Mutations in an antibody Fv modelled against an Oceanobacillus glutaredoxin domain-containing protein

Target, the glutaredoxin domain-containing protein: MDNYDVIIYVSDNNQYCTKVVNLVKKYDVTYKIKNVTQNRDYMTEMQKKGVYGTPAMFVKGEKLSILGFQKERIHHTLRKVEN

Starting Fv, with heavy (HC) and light (LC) chains each numbered sequentially: VH: EVQLVQSGAEVKKPGASVKVSCKASGYTSIVNQMYWVRQAPGQGLEWIGEIDFSDLVTNFNEKFKSRATLTVDTSTSTAYLELSSLRSEDTAVYYCARGPSFAYWGQGTLVTVSS VL: DIQMTQSPSSLSASVGDRVTITCKASQNIEGDLAWFQQKPGKAPKGLIRSADTLVSGVPSRFSGSGSGTDFTLTISSLQPEDFATYYCQQYDSSSRTFGQGTKVEIK

The predicted pose of the binder on its target:
Amino acid sequence: MDNYDVIIYVSDNNQYCTKVVNLVKKYDVTYKIKNVTQNRDYMTEMQKKGVYGTPAMFVKGEKLSILGFQKERIHHTLRKVEN
Amino acid sequence: EVQLVQSGAEVKKPGASVKVSCKASGYTSIVNQMYWVRQAPGQGLEWIGEIDFSDLVTNFNEKFKSRATLTVDTSTSTAYLELSSLRSEDTAVYYCARGPSFAYWGQGTLVTVSS
Amino acid sequence: DIQMTQSPSSLSASVGDRVTITCKASQNIEGDLAWFQQKPGKAPKGLIRSADTLVSGVPSRFSGSGSGTDFTLTISSLQPEDFATYYCQQYDSSSRTFGQGTKVEIK
């Protein structure tokens, strides 16, 4: 997680990635967006975490990633960690 | 603490452009979103647009979309608003603000557009 | 475009009063609403985000409530430093819209 509350893996031309990113931007959290289409090292990094699709969201203090646009789950999780 | 320091006041003629800077300083905090808001004399607040330092995506108030450009220089932690084709109704104080909490605002930059 | 209407446009109150300002959205914005305070000659200051979440460092006499279209800012016991103009802002879509402001003046 480095210094970020949230890490989001995204790919190009995926409207669900756009939806997840836009949702996260509404919360008072720090985030890093890692585009796996533009940087293959991010693809490898994500796969080493056991995730093989985008969007994939990792939240500080949470054991499980959030895959896809799970609006209510993202809201609930981010409300717990926002400043 | 993050402080936002804006460039100084500008006087412009109609048809010109202005570029306002907003430098973030202080602790090494992650700045994701920078917002631009203006306020004409005696008027309320008007959102111009926003830029995200992480993905460089911009969103604009449709009113300004054709005339406003938002950029960032991540090496200096500085955001820029450029507004072109200025009119007298663009006379306002222009603010930058760090979102989404809006706890940190620049001091404002007065831009005066007069014939 | 989402329009935000504040009520009242101004009010007069005394120190110690409970003050309530309302904000109505032209469509459902869920909880994507912020409140701001501005004093003359100064930059605005964030008070509340997500309709009910106090920004760090803001006194606890400020609170926010509401969801959907109807939102309220409450100051439980007005202090001398609270005489200012208050704005709501929606941020539900890719655009942001401020209300027209509510001026809180000393009675």

All structures and outcomes are computed predictions, without experimental confirmation.

Trial 1. Following HC N32Y/V57L and LC R49L, the modelled complex is far less stable than the starting one. The mutations remove HC Asn32, which hydrogen-bonds to the target Tyr31 backbone, and framework LC Arg49, which pairs with target Glu82; HC Val57 only grazes target Lys25. No reliable pose emerges, leaving the cause unresolved.

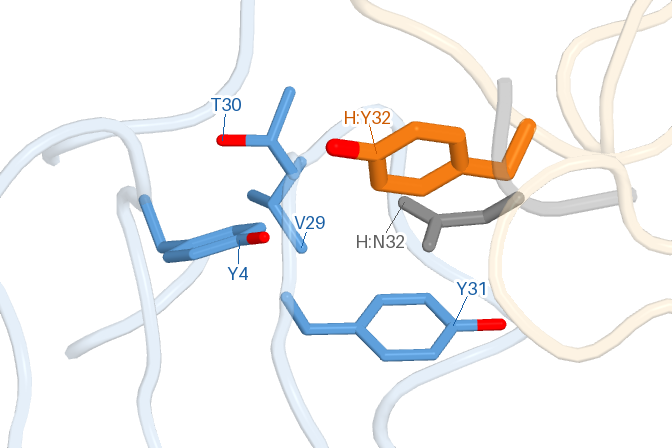
HC N32Y near target Val29, Thr30 and Tyr31, with the old side chain gray, the new one orange and target residues blue. Here and below, any dashes link polar atoms that lie close in one sampled model; the discussion ignores those that don't recur across predictions.

Trial 2. Next to the starting design, LC R49Y is predicted to bind better and becomes the current lead. Tyrosine trades the salt bridge to target Glu82 for a hydrogen bond and packs against both Glu82 and Asp28. Broader contact with these loop residues probably outweighs the lost charge.

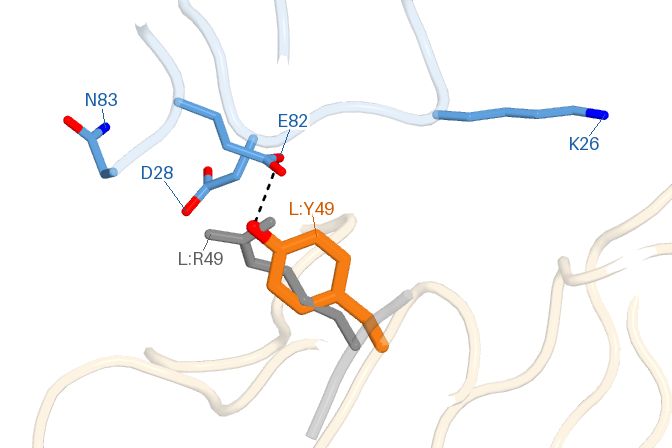
LC R49Y near target Asp28, Glu82 and Asn83.

Trial 3. Introducing HC Q33D/S54W/D55Y greatly decreases predicted affinity. In the lead, HC Gln33 and Asp55 contact target Lys25, and HC Ser54 rests on target Tyr31. Two adjacent aromatics may crowd CDR-H2 against the target strand, but the variant's placement is too uncertain to tell.

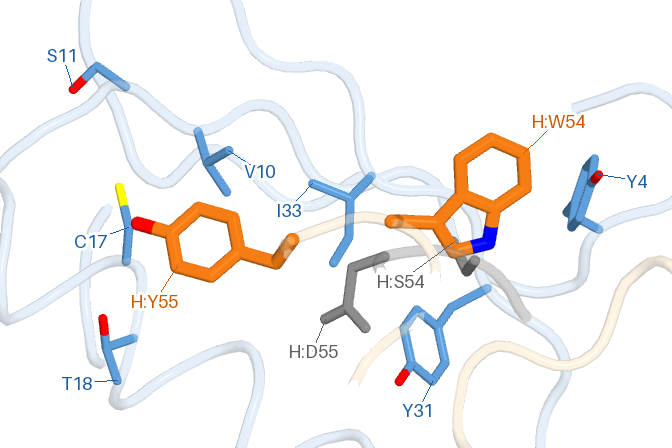
HC S54W/D55Y near target Tyr31 and Ile33.

Trial 4. For LC E30D/Y49R/D52N, the predicted interface is worse than the current lead's. The shorter LC Asp30 loses the salt bridge to target Lys71, and LC Asn52 gives up a marginal contact with target Arg79. LC Arg49 regains its salt bridge to target Glu82 but undoes the gain of trial 2. HC Ser101 also releases target Asp28.

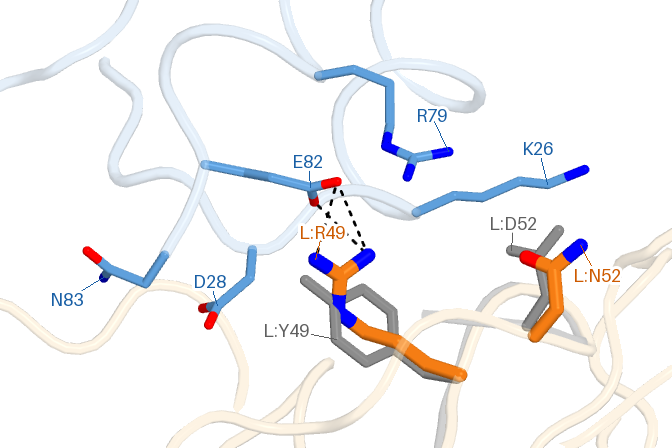
LC Y49R/D52N near target Asp28, Arg79 and Glu82.

Trial 5. Following LC D32Y, the modelled complex is more stable, and the mutation is kept. The CDR-L1 aspartate formed a salt bridge with target Lys26; tyrosine packs on both Lys26 and Tyr27 and hydrogen-bonds to the latter. This wider reach plausibly explains the gain. Elsewhere, LC Ser50 gains a hydrogen bond to target Arg79, while LC Tyr49 loses its bond to target Glu82.

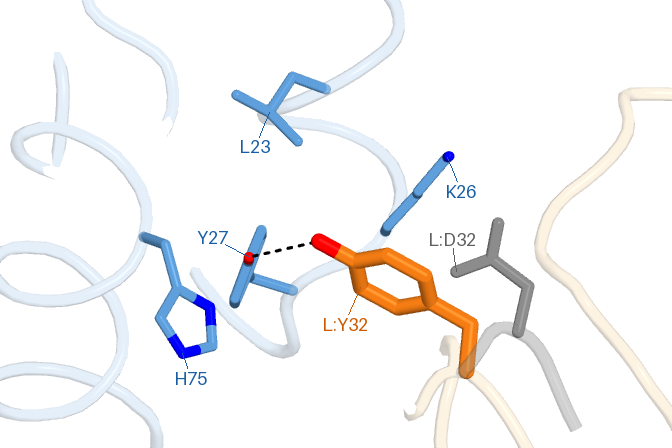
LC D32Y near target Lys26 and Tyr27.

Trial 6. Next to the current lead, HC S54N/P100I is predicted to bind about equally well and is not kept. HC Asn54 adds a hydrogen bond to the target Tyr31 backbone and packing on Ile33. In CDR-H3, Ile100 retains proline's contacts with target Lys26 and Tyr27 but loses Asp28, so the effects may cancel.

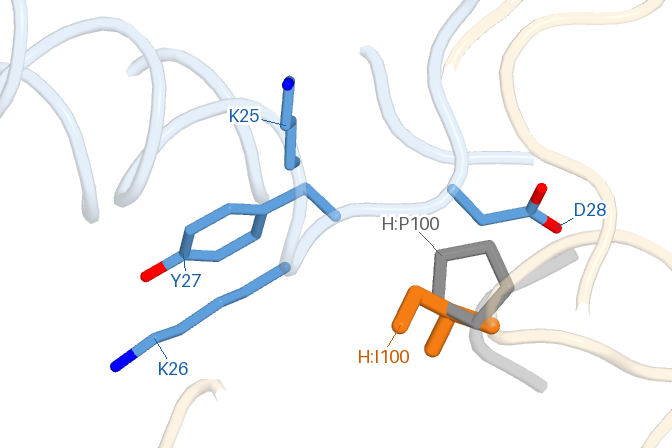
HC P100I near target Lys26, Tyr27 and Asp28.

Trial 7. Introducing HC I30D/S54Y and LC T53D sharply decreases predicted affinity. HC Asp30 abandons isoleucine's packing on target Asn3, Tyr4 and Thr30. HC Tyr54 shifts from target Tyr31 to Lys32 and Ile33, and neighbouring CDR-H2 packing is lost. LC Asp53 turns a hydrogen bond with target Arg79 into a salt bridge, which apparently cannot compensate.

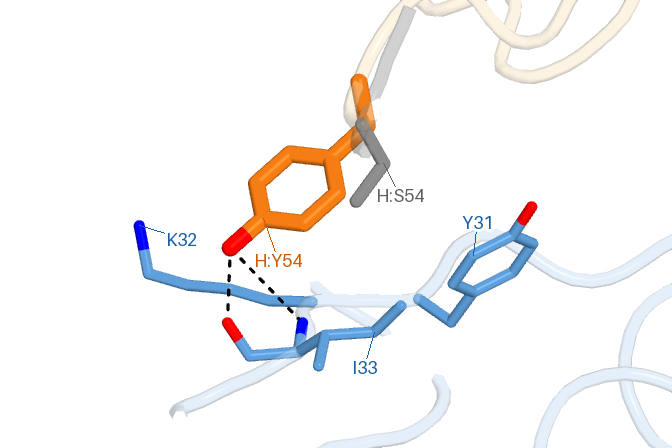
HC S54Y near target Tyr31, Lys32 and Ile33.

Trial 8. For HC N32P and LC T53L, the predicted interface is worse than the current lead's. Both still pack, HC Pro32 on target Tyr31 and LC Leu53 on target Arg79, but each loses a hydrogen bond. HC Ile30 also leaves target Tyr4, perhaps because proline constrains CDR-H1.

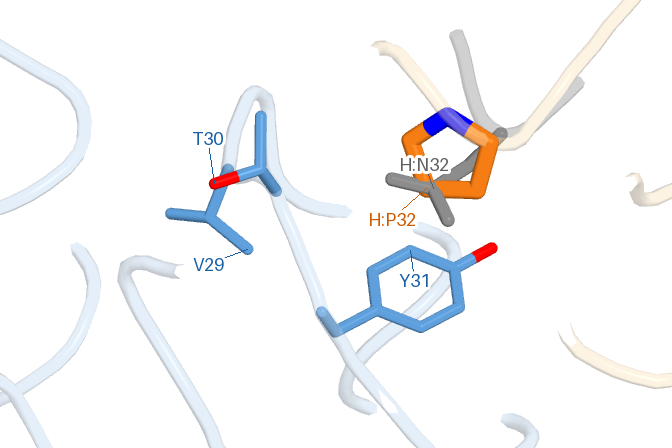
HC N32P near target Thr30 and Tyr31.

Trial 9. Following LC Y49V/T53V/D92L, the modelled complex is far less stable. Aliphatic side chains replace LC Tyr49 against target Glu82, LC Thr53 bonded to target Arg79, and LC Asp92 paired with target Lys26. Stripping three polar groups from a charged surface may be too costly, although no dependable pose shows this.

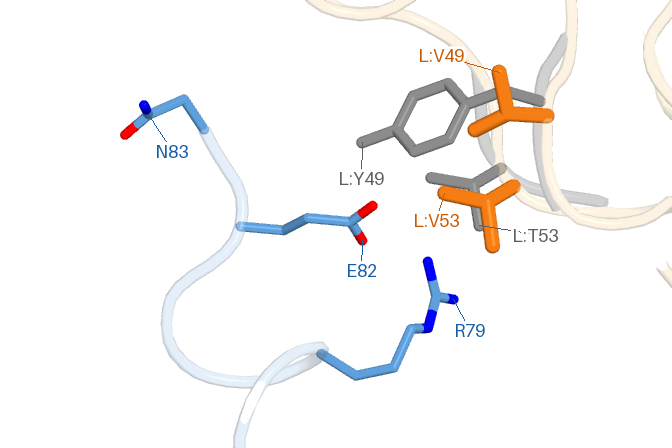
LC Y49V/T53V, overlaid on the earlier pose, near target Arg79 and Glu82.

Trial 10. Next to the current lead, HC D52Y/P100E with LC Y32W is predicted to bind far worse. HC Tyr52 loses aspartate's salt bridge to target Lys25 and hydrogen bond to Tyr31. Of proline's three target partners, HC Glu100 keeps only Lys26. LC Trp32 reaches target Leu23 but drops the hydrogen bond to Tyr27. Any of these losses could contribute.

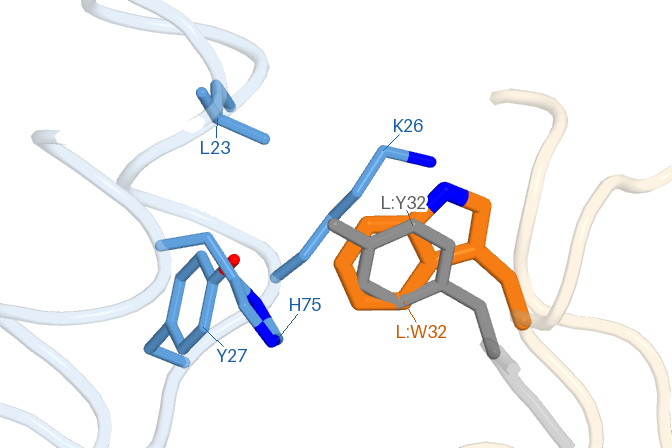
LC Y32W near target Leu23, Lys26 and Tyr27.

Trial 11. Introducing HC G99R and LC Y49H/T53I increases predicted affinity, and all three are carried forward. Where glycine made no lasting contact, HC Arg99 hydrogen-bonds to the backbone of target Lys25, Lys26 and Tyr27, as suits a cation at a helix end. LC His49 adds packing on target Asp28 and a bond to the Asn83 backbone, while LC Ile53 leaves target Arg79 to pack on Glu82. Their separate contributions are unknown.

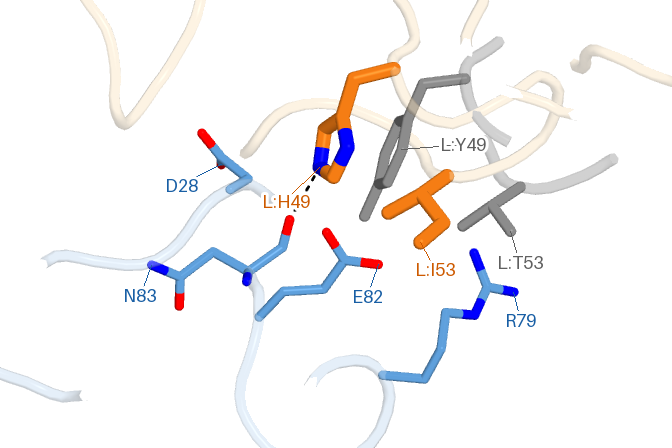
LC Y49H/T53I near target Asp28, Arg79, Glu82 and Asn83.

Trial 12. For LC Y32E/Y91N, the predicted interface is far worse than the current lead's. LC Glu32 forms a salt bridge with target Lys26 but loses Tyr27, and LC Asn91 in CDR-L3 scarcely reaches Lys26. The pose moves and several HC contacts break, suggesting that the two rings help seat the antibody.

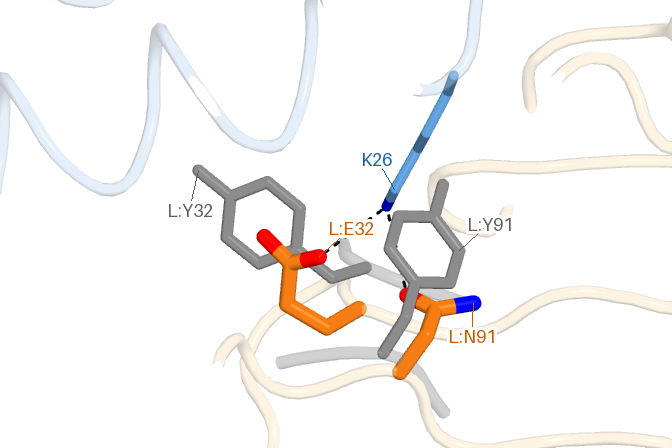
LC Y32E/Y91N near target Lys26, with the old binder overlaid on the new pose.

Trial 13. Following HC N32L, the modelled complex is about equally stable, and the lead stands. Leucine preserves packing on target Thr30 and Tyr31 without the hydrogen bond to the Tyr31 backbone. That bond therefore seems dispensable here.

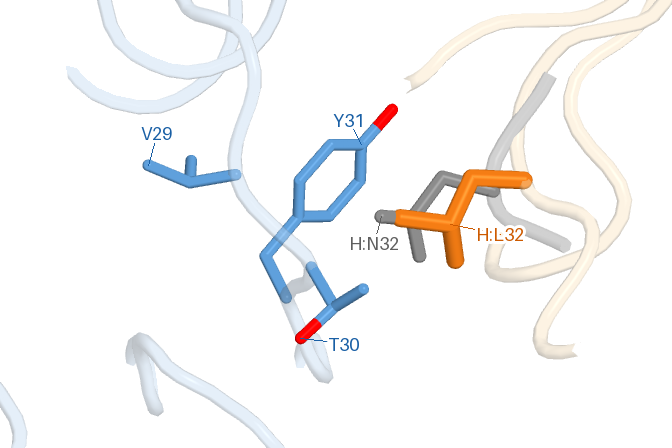
HC N32L near target Thr30 and Tyr31.

Trial 14. Next to the current lead, HC N32Y/S54Y is predicted to bind worse. HC Tyr32 loses steady contact with the target, and HC Tyr54 holds target Ile33 but leaves Tyr31. HC Asp52 also stops packing on target Lys25 and Tyr31. The rings may be too bulky for a close approach to this strand.

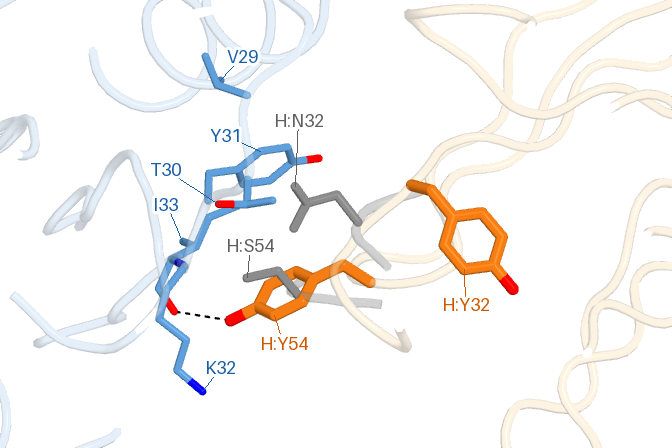
HC N32Y/S54Y near target Thr30, Tyr31 and Ile33.

Trial 15. Introducing HC S54T and LC Y32L greatly decreases predicted affinity. The branched HC Thr54 only brushes target Tyr31 and Ile33, losing serine's bond to the Ile33 backbone. LC Leu32 retains target Lys26 but neither packs on nor bonds to Tyr27.

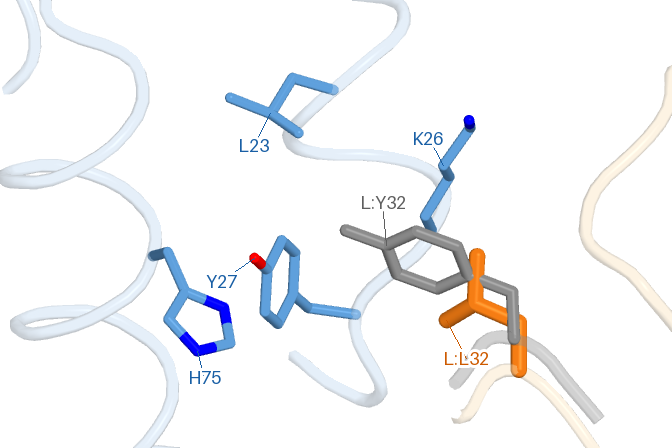
LC Y32L near target Lys26 and Tyr27.

Trial 16. For HC S54N/D55N, the predicted interface is better than the current lead's, and both mutations are kept. HC Asn54 bonds to the backbone of target Tyr31 as well as Ile33 and packs along residues 31 to 33. An amide, both donor and acceptor, suits an exposed strand edge and may offset the salt bridge to target Lys25 lost at HC position 55. Neither mutation is tested alone.

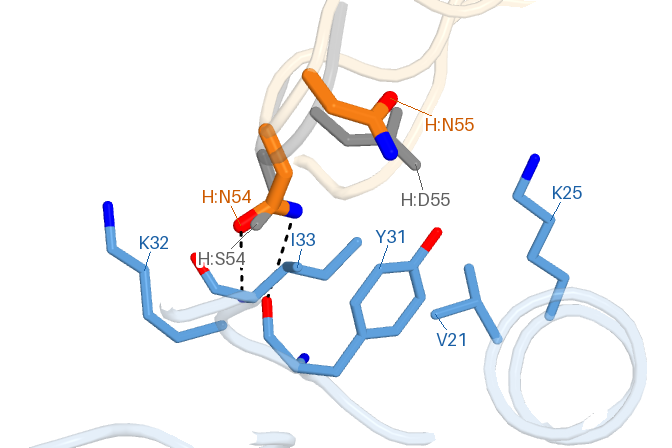
HC S54N/D55N near target Lys25, Tyr31, Lys32 and Ile33.

Trial 17. Following LC Y32L, the modelled complex is far less stable. Leucine again keeps target Lys26 and loses Tyr27, and LC Glu30 loses its salt bridge to target Lys71. This mutation alone is thus damaging and could account for much of the loss in trial 15.

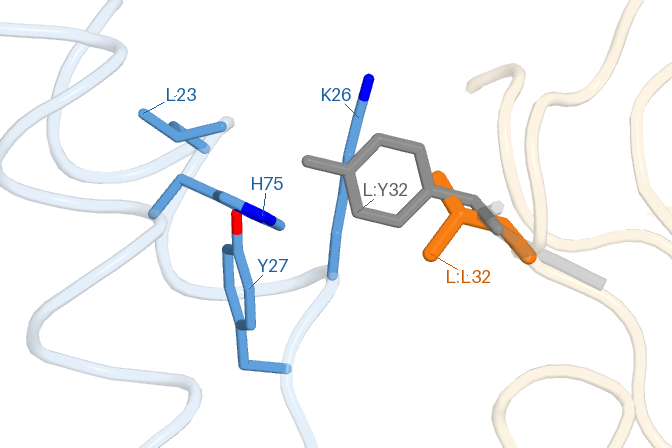
LC Y32L near target Leu23, Lys26 and Tyr27.

The best design is that of trial 16, carrying HC S54N/D55N/G99R and LC D32Y/R49H/T53I. It has a confidently modelled interface and is predicted to bind far better than the starting design.

Final sequence: VH: EVQLVQSGAEVKKPGASVKVSCKASGYTSIVNQMYWVRQAPGQGLEWIGEIDFNNLVTNFNEKFKSRATLTVDTSTSTAYLELSSLRSEDTAVYYCARRPSFAYWGQGTLVTVSS VL: DIQMTQSPSSLSASVGDRVTITCKASQNIEGYLAWFQQKPGKAPKGLIHSADILVSGVPSRFSGSGSGTDFTLTISSLQPEDFATYYCQQYDSSSRTFGQGTKVEIK

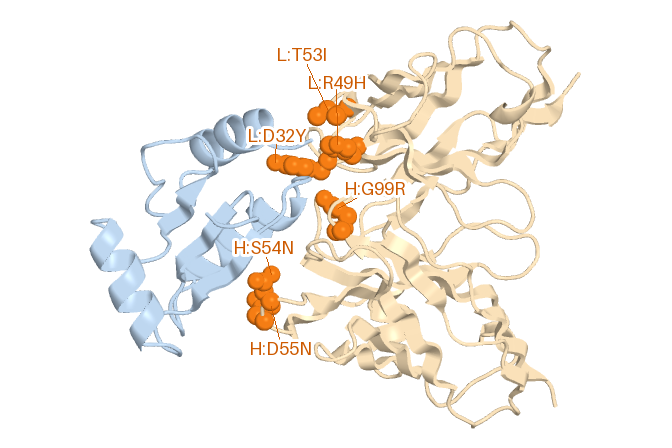
The final complex, with the target pale blue, the binder pale orange and side chains that differ from the start as orange spheres.

Against this target, the predictions favor a binder that grips the helix end around Lys25 and Lys26 and the following loop and strand through Ile33. The clearest preference is tyrosine at LC 32, spanning target Lys26 and Tyr27, with LC Tyr91 and Asp92 also holding Lys26. Along the strand, the favored design uses asparagine at HC 54 to bond to the backbone and a medium-sized residue, asparagine or equally leucine, at HC 32.

With less direct evidence, the predictions favor HC Arg99 and Pro100 on the target loop, hydrophobic HC Ile30 against target Tyr4, and acidic HC Asp52 and LC Glu30 opposite target Lys25 and Lys71. Near target Asp28 and Glu82, LC 49 suits a polar ring, tyrosine or histidine, with isoleucine accepted at LC 53.

The predictions disfavor leucine at LC 32, and every variant with an aromatic at HC 32, 52, 54 or 55 fares worse, though always alongside other mutations. They also caution against giving up ring packing for a salt bridge, since tyrosine outperforms the original charged residue at both LC 32 and LC 49.